The target is the reverse transcriptase zinc-binding domain-containing protein from Helianthus annuus.

Target sequence: MCLLCGEYEETSEHLFVGCHFAQTVWLVIEQWCKIPSMFAFSLRDILDHHNMIHGCKKKKKVFNAIAQVVLWSIWRMRNEVLYGRGSPNISKVIEEAKNMAYHWIKNRSRSLHWTWEEWCTFSMAM

Starting binder sequence: MSEEEKEIKELERLLKYVRRQEKQMGKDAKKVLKLMENKKKDDPEAKKISKVLKKAMKDMKKVFKSMKKDLKEDIKELKKKLKKR

Predicted structure:
Amino acid sequence: MCLLCGEYEETSEHLFVGCHFAQTVWLVIEQWCKIPSMFAFSLRDILDHHNMIHGCKKKKKVFNAIAQVVLWSIWRMRNEVLYGRGSPNISKVIEEAKNMAYHWIKNRSRSLHWTWEEWCTFSMAM
Amino acid sequence: MSEEEKEIKELERLLKYVRRQEKQMGKDAKKVLKLMENKKKDDPEAKKISKVLKKAMKDMKKVFKSMKKDLKEDIKELKKKLKKR
Repeated sequence: MCLLCGEYEETSEHLFVGCHFAQTVWLVIEQWCKIPSMFAFSLRDILDHHNMIHGCKKKKKVFNAIAQVVLWSIWRMRNEVLYGRGSPNISKVIEEAKNMAYHWIKNRSRSLHWTWEEWCTFSMAM
Repeated sequence: MSEEEKEIKELERLLKYVRRQEKQMGKDAKKVLKLMENKKKDDPEAKKISKVLKKAMKDMKKVFKSMKKDLKEDIKELKKKLKKR
């Protein structure tokens, strides 16, 4: 039984993609990043999706970093629930993912002085 | 210290953090798998759950590997720009 949604058997495809919890996380991330909804069926589809993003190489690399961190954050939440250190919390996953991805991407390029406010609204120039 | 040197240090700190998290997650996953192995004696469903968990661990290892690779490339690129300055 999936620890995040409690509705279906946990599989790798369910945990990261098919689960209601995961789908809600990805919906919020997609809306934040201002990209069309992903039609992903597997972890590989998510990891490869940056190749389908319209825009420059920089925008694709930004989404790639975000997607990797979100996958990691979903896994962390699942483990925290497993060890009794918390309950499923979508807002916590989103906040952790945004924080870690911001730190990574902010330090990637000196010429990109994005503020936290710009990042949170995804309004920075790319 | 220059702005580029600060950025390099922050990314190196992040890479170290990712490596530490990968190691900790591996240790935690091993504990869960041992618990499921003990329960397999009682139930075929425990075998199925253990198999799913092993697959998810392999998938997360791919995610960590990808993150480390991309961070190392970012650090290398920043160091290259610093030398050209």

Every structure and every effect on binding described here is a computed prediction, not a measurement.

## Step 1: positions 14 and 64

The binder's L14, on helix 1, packs against target M100, H103 and W104, while its F64, on helix 2, rests on target W72. What follows from swapping L to T at position 14 and F to I at position 64?

Result: Predicted affinity falls, and the starting design remains the parent, the design on which the next step builds. The variant cannot be placed reliably on the target. Both swaps shrink hydrophobic side chains that probably cover the target's tryptophans, but either could be responsible.

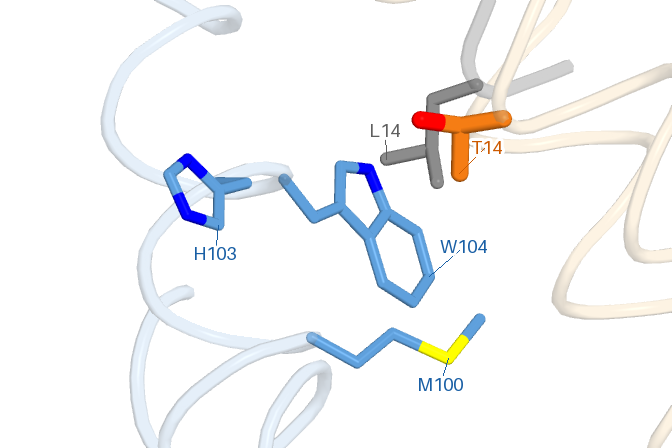
L to T at binder position 14 beside target M100, H103 and W104, with the old side chain gray, the new one orange and target residues blue. Each close-up shows one of several predicted models, with close polar atoms joined by dashes; the text goes by what most predictions agree on, which may be fewer bonds.

## Step 2: position 67

On binder helix 2, M67 lies against target Q68 and W104 and makes a backbone hydrogen bond with Q68. How does M to W at position 67 fare?

Result: The predicted effect is strongly negative, so the parent stays. No dependable binding arrangement emerges. A rigid double ring probably cannot fit where flexible methionine does.

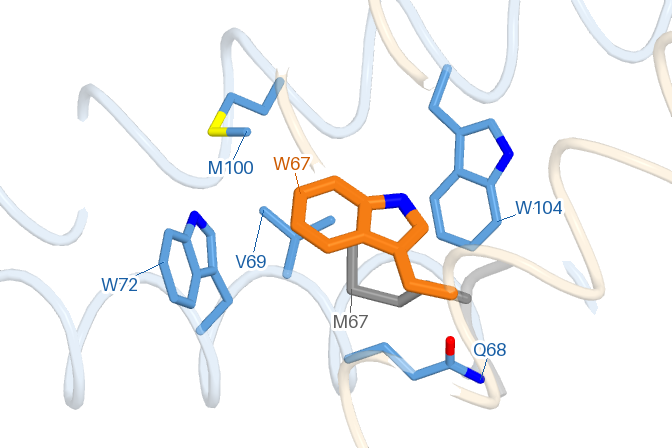
M to W at binder position 67, near target Q68, W72 and W104.

## Step 3: position 17

The binder's Y17, on helix 1, leans on target W72. What does Y to F at position 17 do?

Result: The variant is expected to be a weaker binder and is set aside, its placement uncertain. Only a hydroxyl is removed, which suggests that this group matters, although the parent's contacts do not show why.

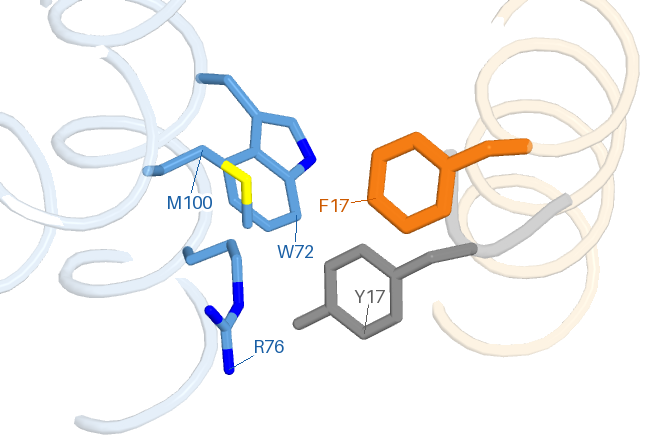
Y to F at binder position 17, with target W72, R76 and M100.

## Step 4: positions 10 and 60

Binder E10, on helix 1, hydrogen bonds to target H103 and touches N107. Binder M60, on helix 2, nestles among target F16, W72 and W75. What happens with E to Y at position 10 and M to W at position 60?

Result: The pair is predicted to destabilize the complex severely and is dropped. There is no trustworthy structure to inspect. Tryptophan may overfill the aromatic pocket, but the tyrosine's share cannot be separated.

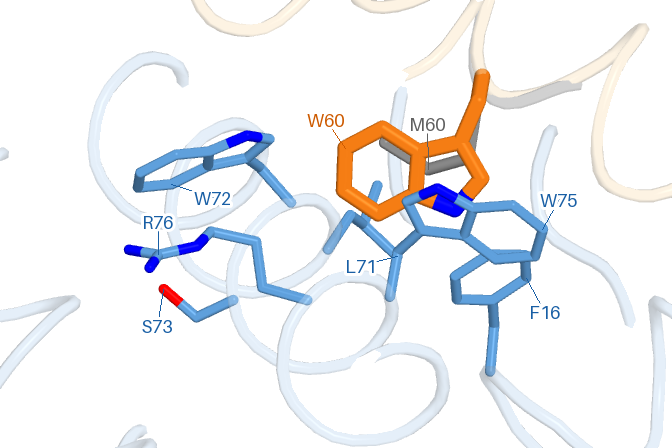
M to W at binder position 60, overlaid on the parent's pose among target F16, W72 and W75.

## Step 5: positions 28 and 70

On binder helix 1, D28 touches target Y83 and shares a backbone hydrogen bond with it. On helix 2, D70 hydrogen bonds to target N64 and Q68 and meets W104. What comes of D to Y at position 28 with D to S at position 70?

Result: The predicted effect is negative, leaving the parent in place. The variant's position on the target is unclear. Serine may be too short to bridge N64 and Q68, or tyrosine may crowd Y83.

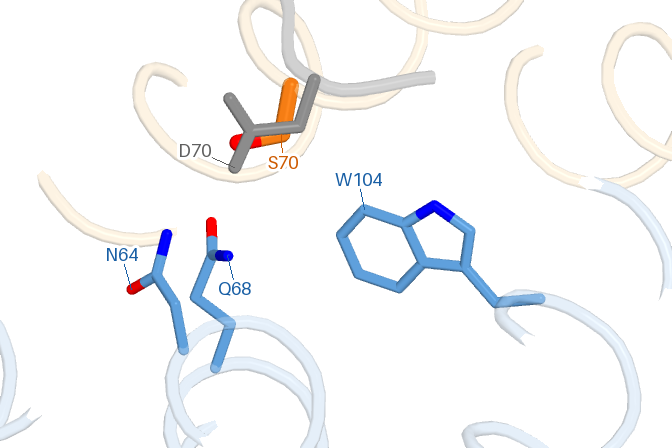
D to S at binder position 70, facing target N64, Q68 and W104.

## Step 6: positions 59 and 74

Both residues sit on binder helix 2. D59 hydrogen bonds to target S12 and touches L43, while D74 hydrogen bonds to target W104 and forms a salt bridge with R108. How do D to E at position 59 and D to N at position 74 affect binding?

Result: Predicted affinity falls sharply, and neither swap is kept. No clear binding mode is found. Neutral asparagine cannot form the salt bridge, and the longer glutamate may overshoot S12, so each is a plausible cause.

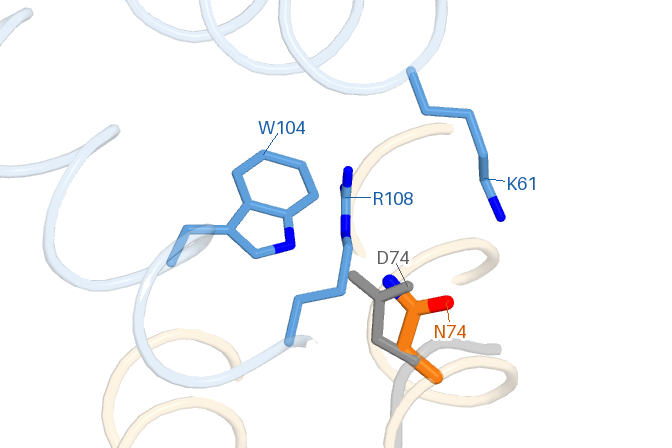
D to N at binder position 74, superimposed on the parent's pose near target W104 and R108.

## Step 7: position 25

The binder's M25, on helix 1, packs against target W75. What is the effect of M to Q at position 25?

Result: This variant is expected to be a stronger binder and becomes the parent. Q25 hydrogen bonds to W75, and binder M67 gains contact with target W72. Glutamine has about the reach of methionine, and its polar tip probably suits a spot where the tryptophan offers a hydrogen-bonding partner.

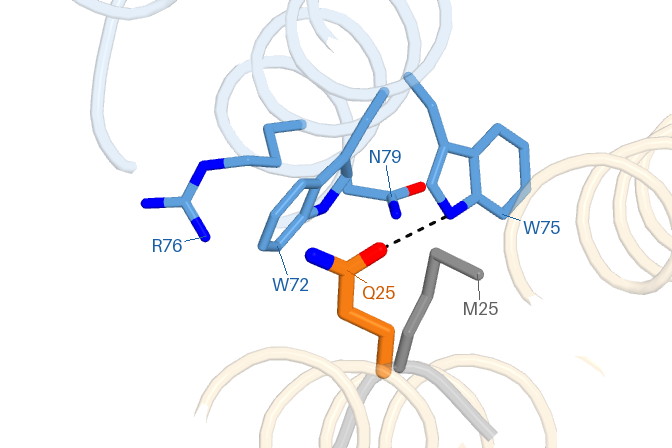
M to Q at binder position 25, with target W75, R76 and N79.

## Step 8: position 29

A29, on binder helix 1, makes a backbone hydrogen bond with target Y83. How does the design respond to A to L at position 29?

Result: The swap is predicted to destabilize the complex and is not carried forward. L29 only grazes Y83, and the hydrogen bond is gone. The extra bulk may keep the helix from approaching closely.

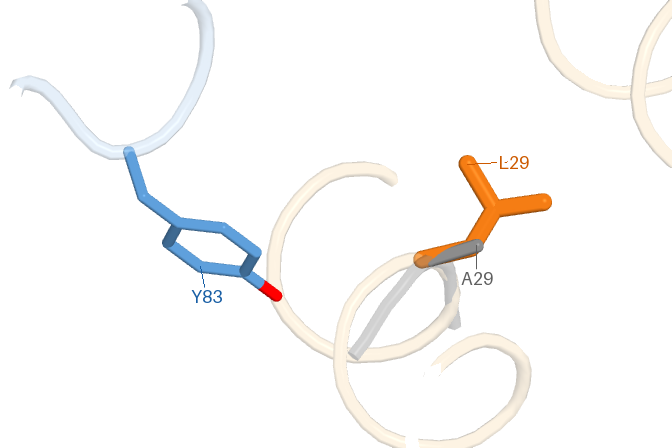
A to L at binder position 29, beside target Y83.

## Step 9: positions 64 and 74

On binder helix 2, F64 contacts target W72, and D74 holds target W104 by a hydrogen bond and R108 by a salt bridge. What about F to Q at position 64 together with D to V at position 74?

Result: A much weaker binder is expected, so the parent stands. The modelled arrangement is unreliable. Losing the aromatic ring or the charge could explain this, in line with steps 1 and 6, but neither loss is tested alone.

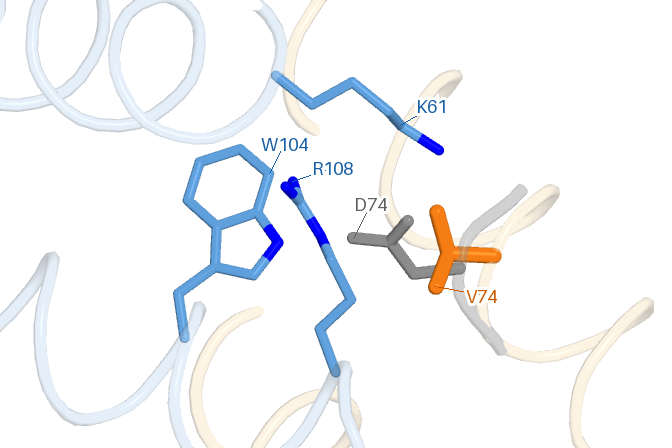
D to V at binder position 74, laid onto the parent's pose by target W104 and R108.

## Step 10: positions 14 and 28

On binder helix 1, L14 sits against target M100, H103 and W104, and D28 against target Y83. What do L to S at position 14 and D to Y at position 28 bring?

Result: The predicted effect is heavily negative, and both are discarded. The variant finds no convincing placement. As in step 1, a small polar residue may leave the hydrophobic patch uncovered, though the tyrosine also appears in the unfavorable pair of step 5.

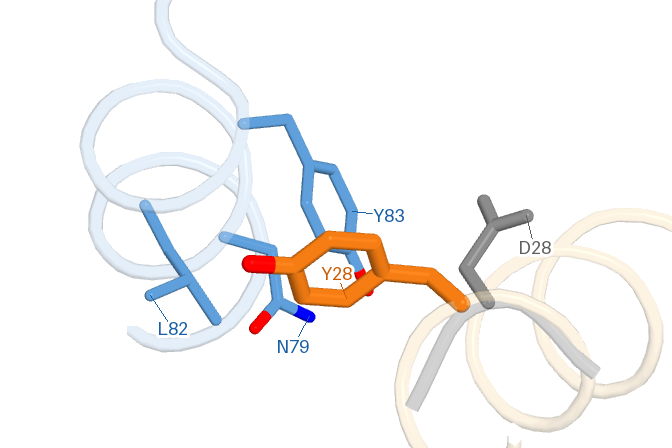
D to Y at binder position 28, overlaid on the parent's pose near target N79, L82 and Y83.

## Step 11: position 32

In the parent, V32 on binder helix 1 touches target Y83. Where does V to Q at position 32 lead?

Result: Predicted affinity rises substantially, making this the new parent. Q32 hydrogen bonds to target R78, packs against L82 and makes a backbone hydrogen bond with Y83. Binder Y17 gains contact with target M100, and Q25 with W75 and R76, while binder E10 and L14 lose their packing against H103. The longer side chain probably helps by reaching a polar partner while its stem covers the leucine.

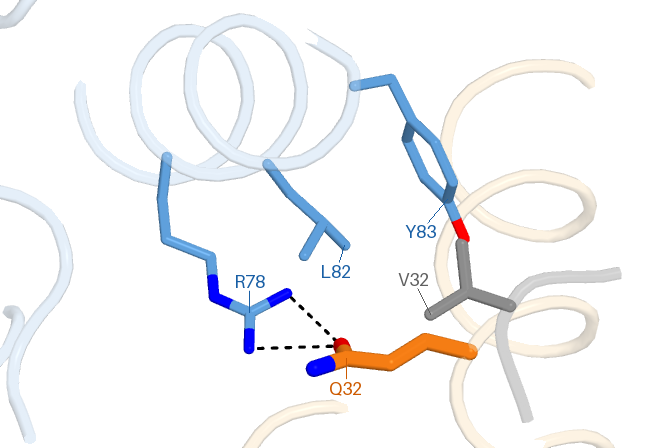
V to Q at binder position 32, among target R78, L82 and Y83.

## Step 12: position 7

The binder's E7, early in helix 1, rests against target N107. How does E to L at position 7 turn out?

Result: It is predicted to destabilize the complex greatly, and the parent is retained. L7 touches both N107 and R110, but binder L11 loses target W104 and binder A29 loses W75. A bulky hydrophobic group at this polar edge may shift the helix at the expense of more valuable packing.

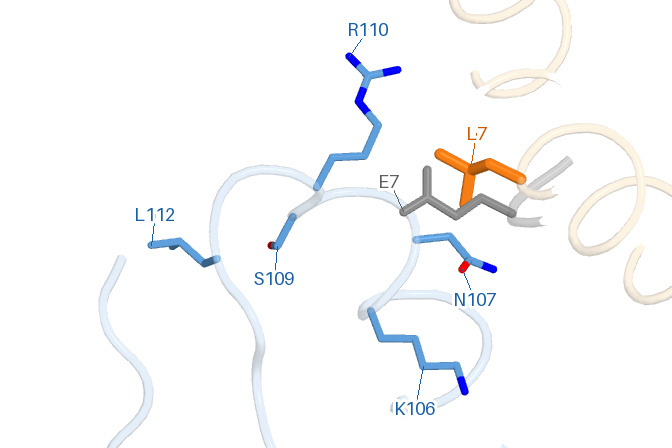
E to L at binder position 7, near target N107 and R110.

## Step 13: position 71

L71, on binder helix 2, packs against target W104. What follows from L to E at position 71?

Result: Predicted affinity falls steeply, so leucine stays. The variant has no credible docked structure. A charged group is probably costly to bury against the tryptophan ring.

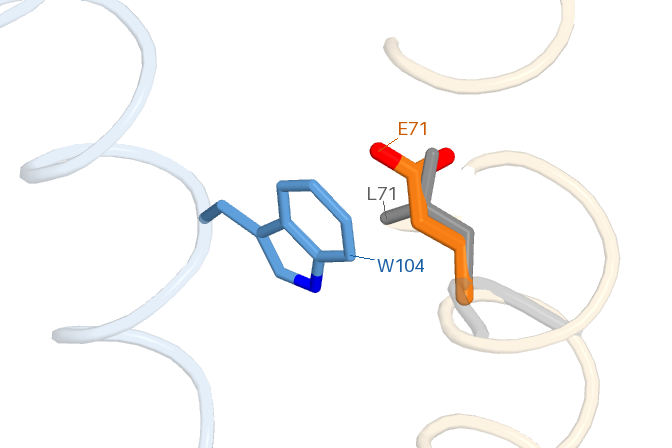
E in place of L at binder position 71, superimposed on the parent's pose beside target W104.

## Step 14: positions 7 and 66

Binder E7, on helix 1, contacts target N107, and binder S66, on helix 2, hydrogen bonds to target Q68. What is the outcome of E to S at position 7 with S to G at position 66?

Result: The predicted effect is positive, and both swaps enter the parent. S7 keeps the contact with N107 and adds a hydrogen bond to it, whereas G66 gives up its bond and scarcely reaches Q68. Together with step 12, this suggests a small polar residue suits position 7, though the gain belongs to the pair.

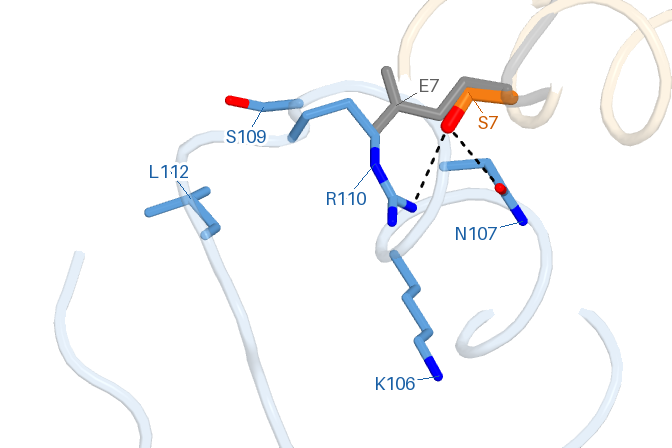
E to S at binder position 7, with target N107 and R110.

## Step 15: position 53

L53, on binder helix 2, only brushes target W75 and R78. What does L to M at position 53 change?

Result: The variant is expected to be a weaker binder and is left behind. M53 does pack against both residues, but binder D28 loses contact with target N79. The added packing may disturb the neighboring helix, although the contacts do not settle the cause.

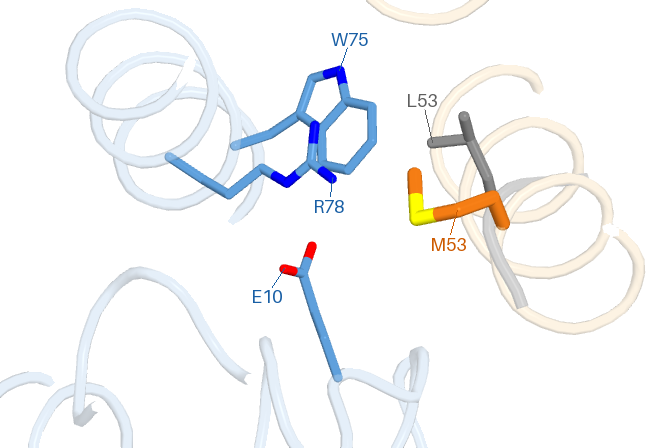
L to M at binder position 53, near target W75 and R78.

## Step 16: positions 21 and 52

Binder Q21, on helix 1, lies against target W72, and binder V52, on helix 2, against target T11. How do Q to E at position 21 and V to N at position 52 play out?

Result: Together they are predicted to stabilize the complex and are carried forward. E21 hydrogen bonds to W72 and forms a salt bridge with target R76. N52 hydrogen bonds to target E9 and touches target E10 and T11, and binder Q25 gains a hydrogen bond to N79. Both swaps plausibly match polar neighbors, and neither can be credited alone.

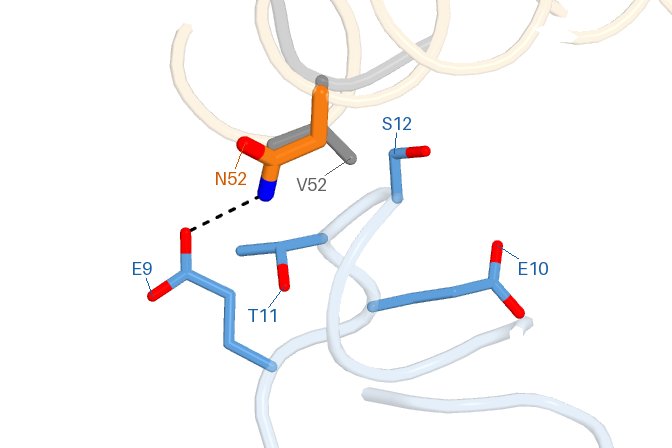
V to N at binder position 52, alongside target E9, E10 and T11.

## Step 17: position 10

In the current parent, binder E10 on helix 1 touches target H103 and N107. What happens with E to I at position 10?

Result: Predicted affinity is essentially unchanged, and the parent is kept. I10 touches only N107, and binder E21 loses its packing against target R76. Glutamate therefore seems dispensable here.

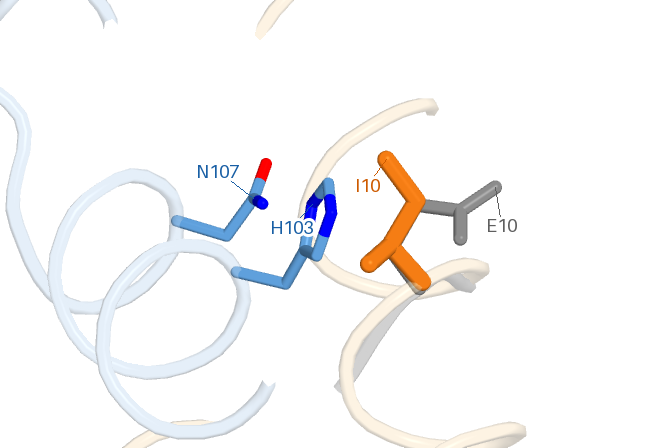
E to I at binder position 10, by target H103 and N107.

## The resulting design

The best design comes from step 16 and carries S7, E21, Q25, Q32, N52 and G66. It is expected to be a much stronger binder than the start, and its interface is modelled with confidence.

Final binder sequence: MSEEEKSIKELERLLKYVRREEKQQGKDAKKQLKLMENKKKDDPEAKKISKNLKKAMKDMKKVFKGMKKDLKEDIKELKKKLKKR

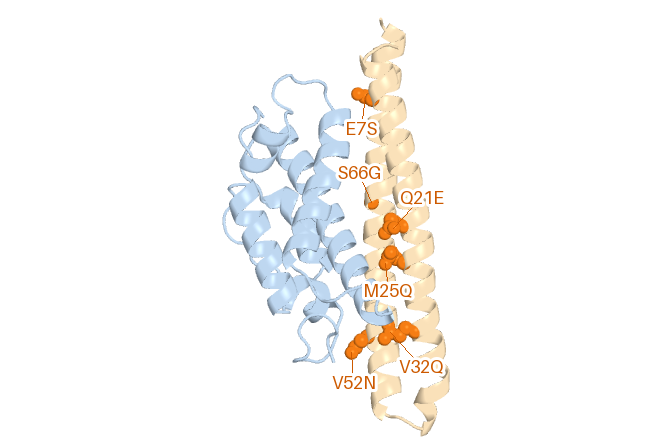
The whole final complex, with the target pale blue, the binder pale orange and side chains that differ from the start as orange spheres.

## What this target wants

The predictions favor a closely fitted hydrophobic core over target W72, W75 and W104, supplied by binder L14, Y17, M60, V63, F64, M67 and L71. Single swaps support keeping tyrosine at 17, flexible methionine at 67 and nonpolar leucine at 71. The evidence for L14, M60 and F64 comes from paired swaps, and V63 is untested.

Around that core, the predictions favor polar side chains that reach a specific partner. The clearest cases are binder Q32, with target R78, and binder Q25, near target W75 and N79. Paired swaps support S7 facing target N107, E21 facing R76 and N52 facing E9. They also argue for retaining binder D59, D70 and D74, which meet target S12, Q68 and R108 respectively.

The predictions disfavor tryptophan at 67, glutamate at 71, leucine at 7 or 29 and methionine at 53. A swap that adds local packing can still lower predicted affinity, so the contacts it costs elsewhere deserve equal attention.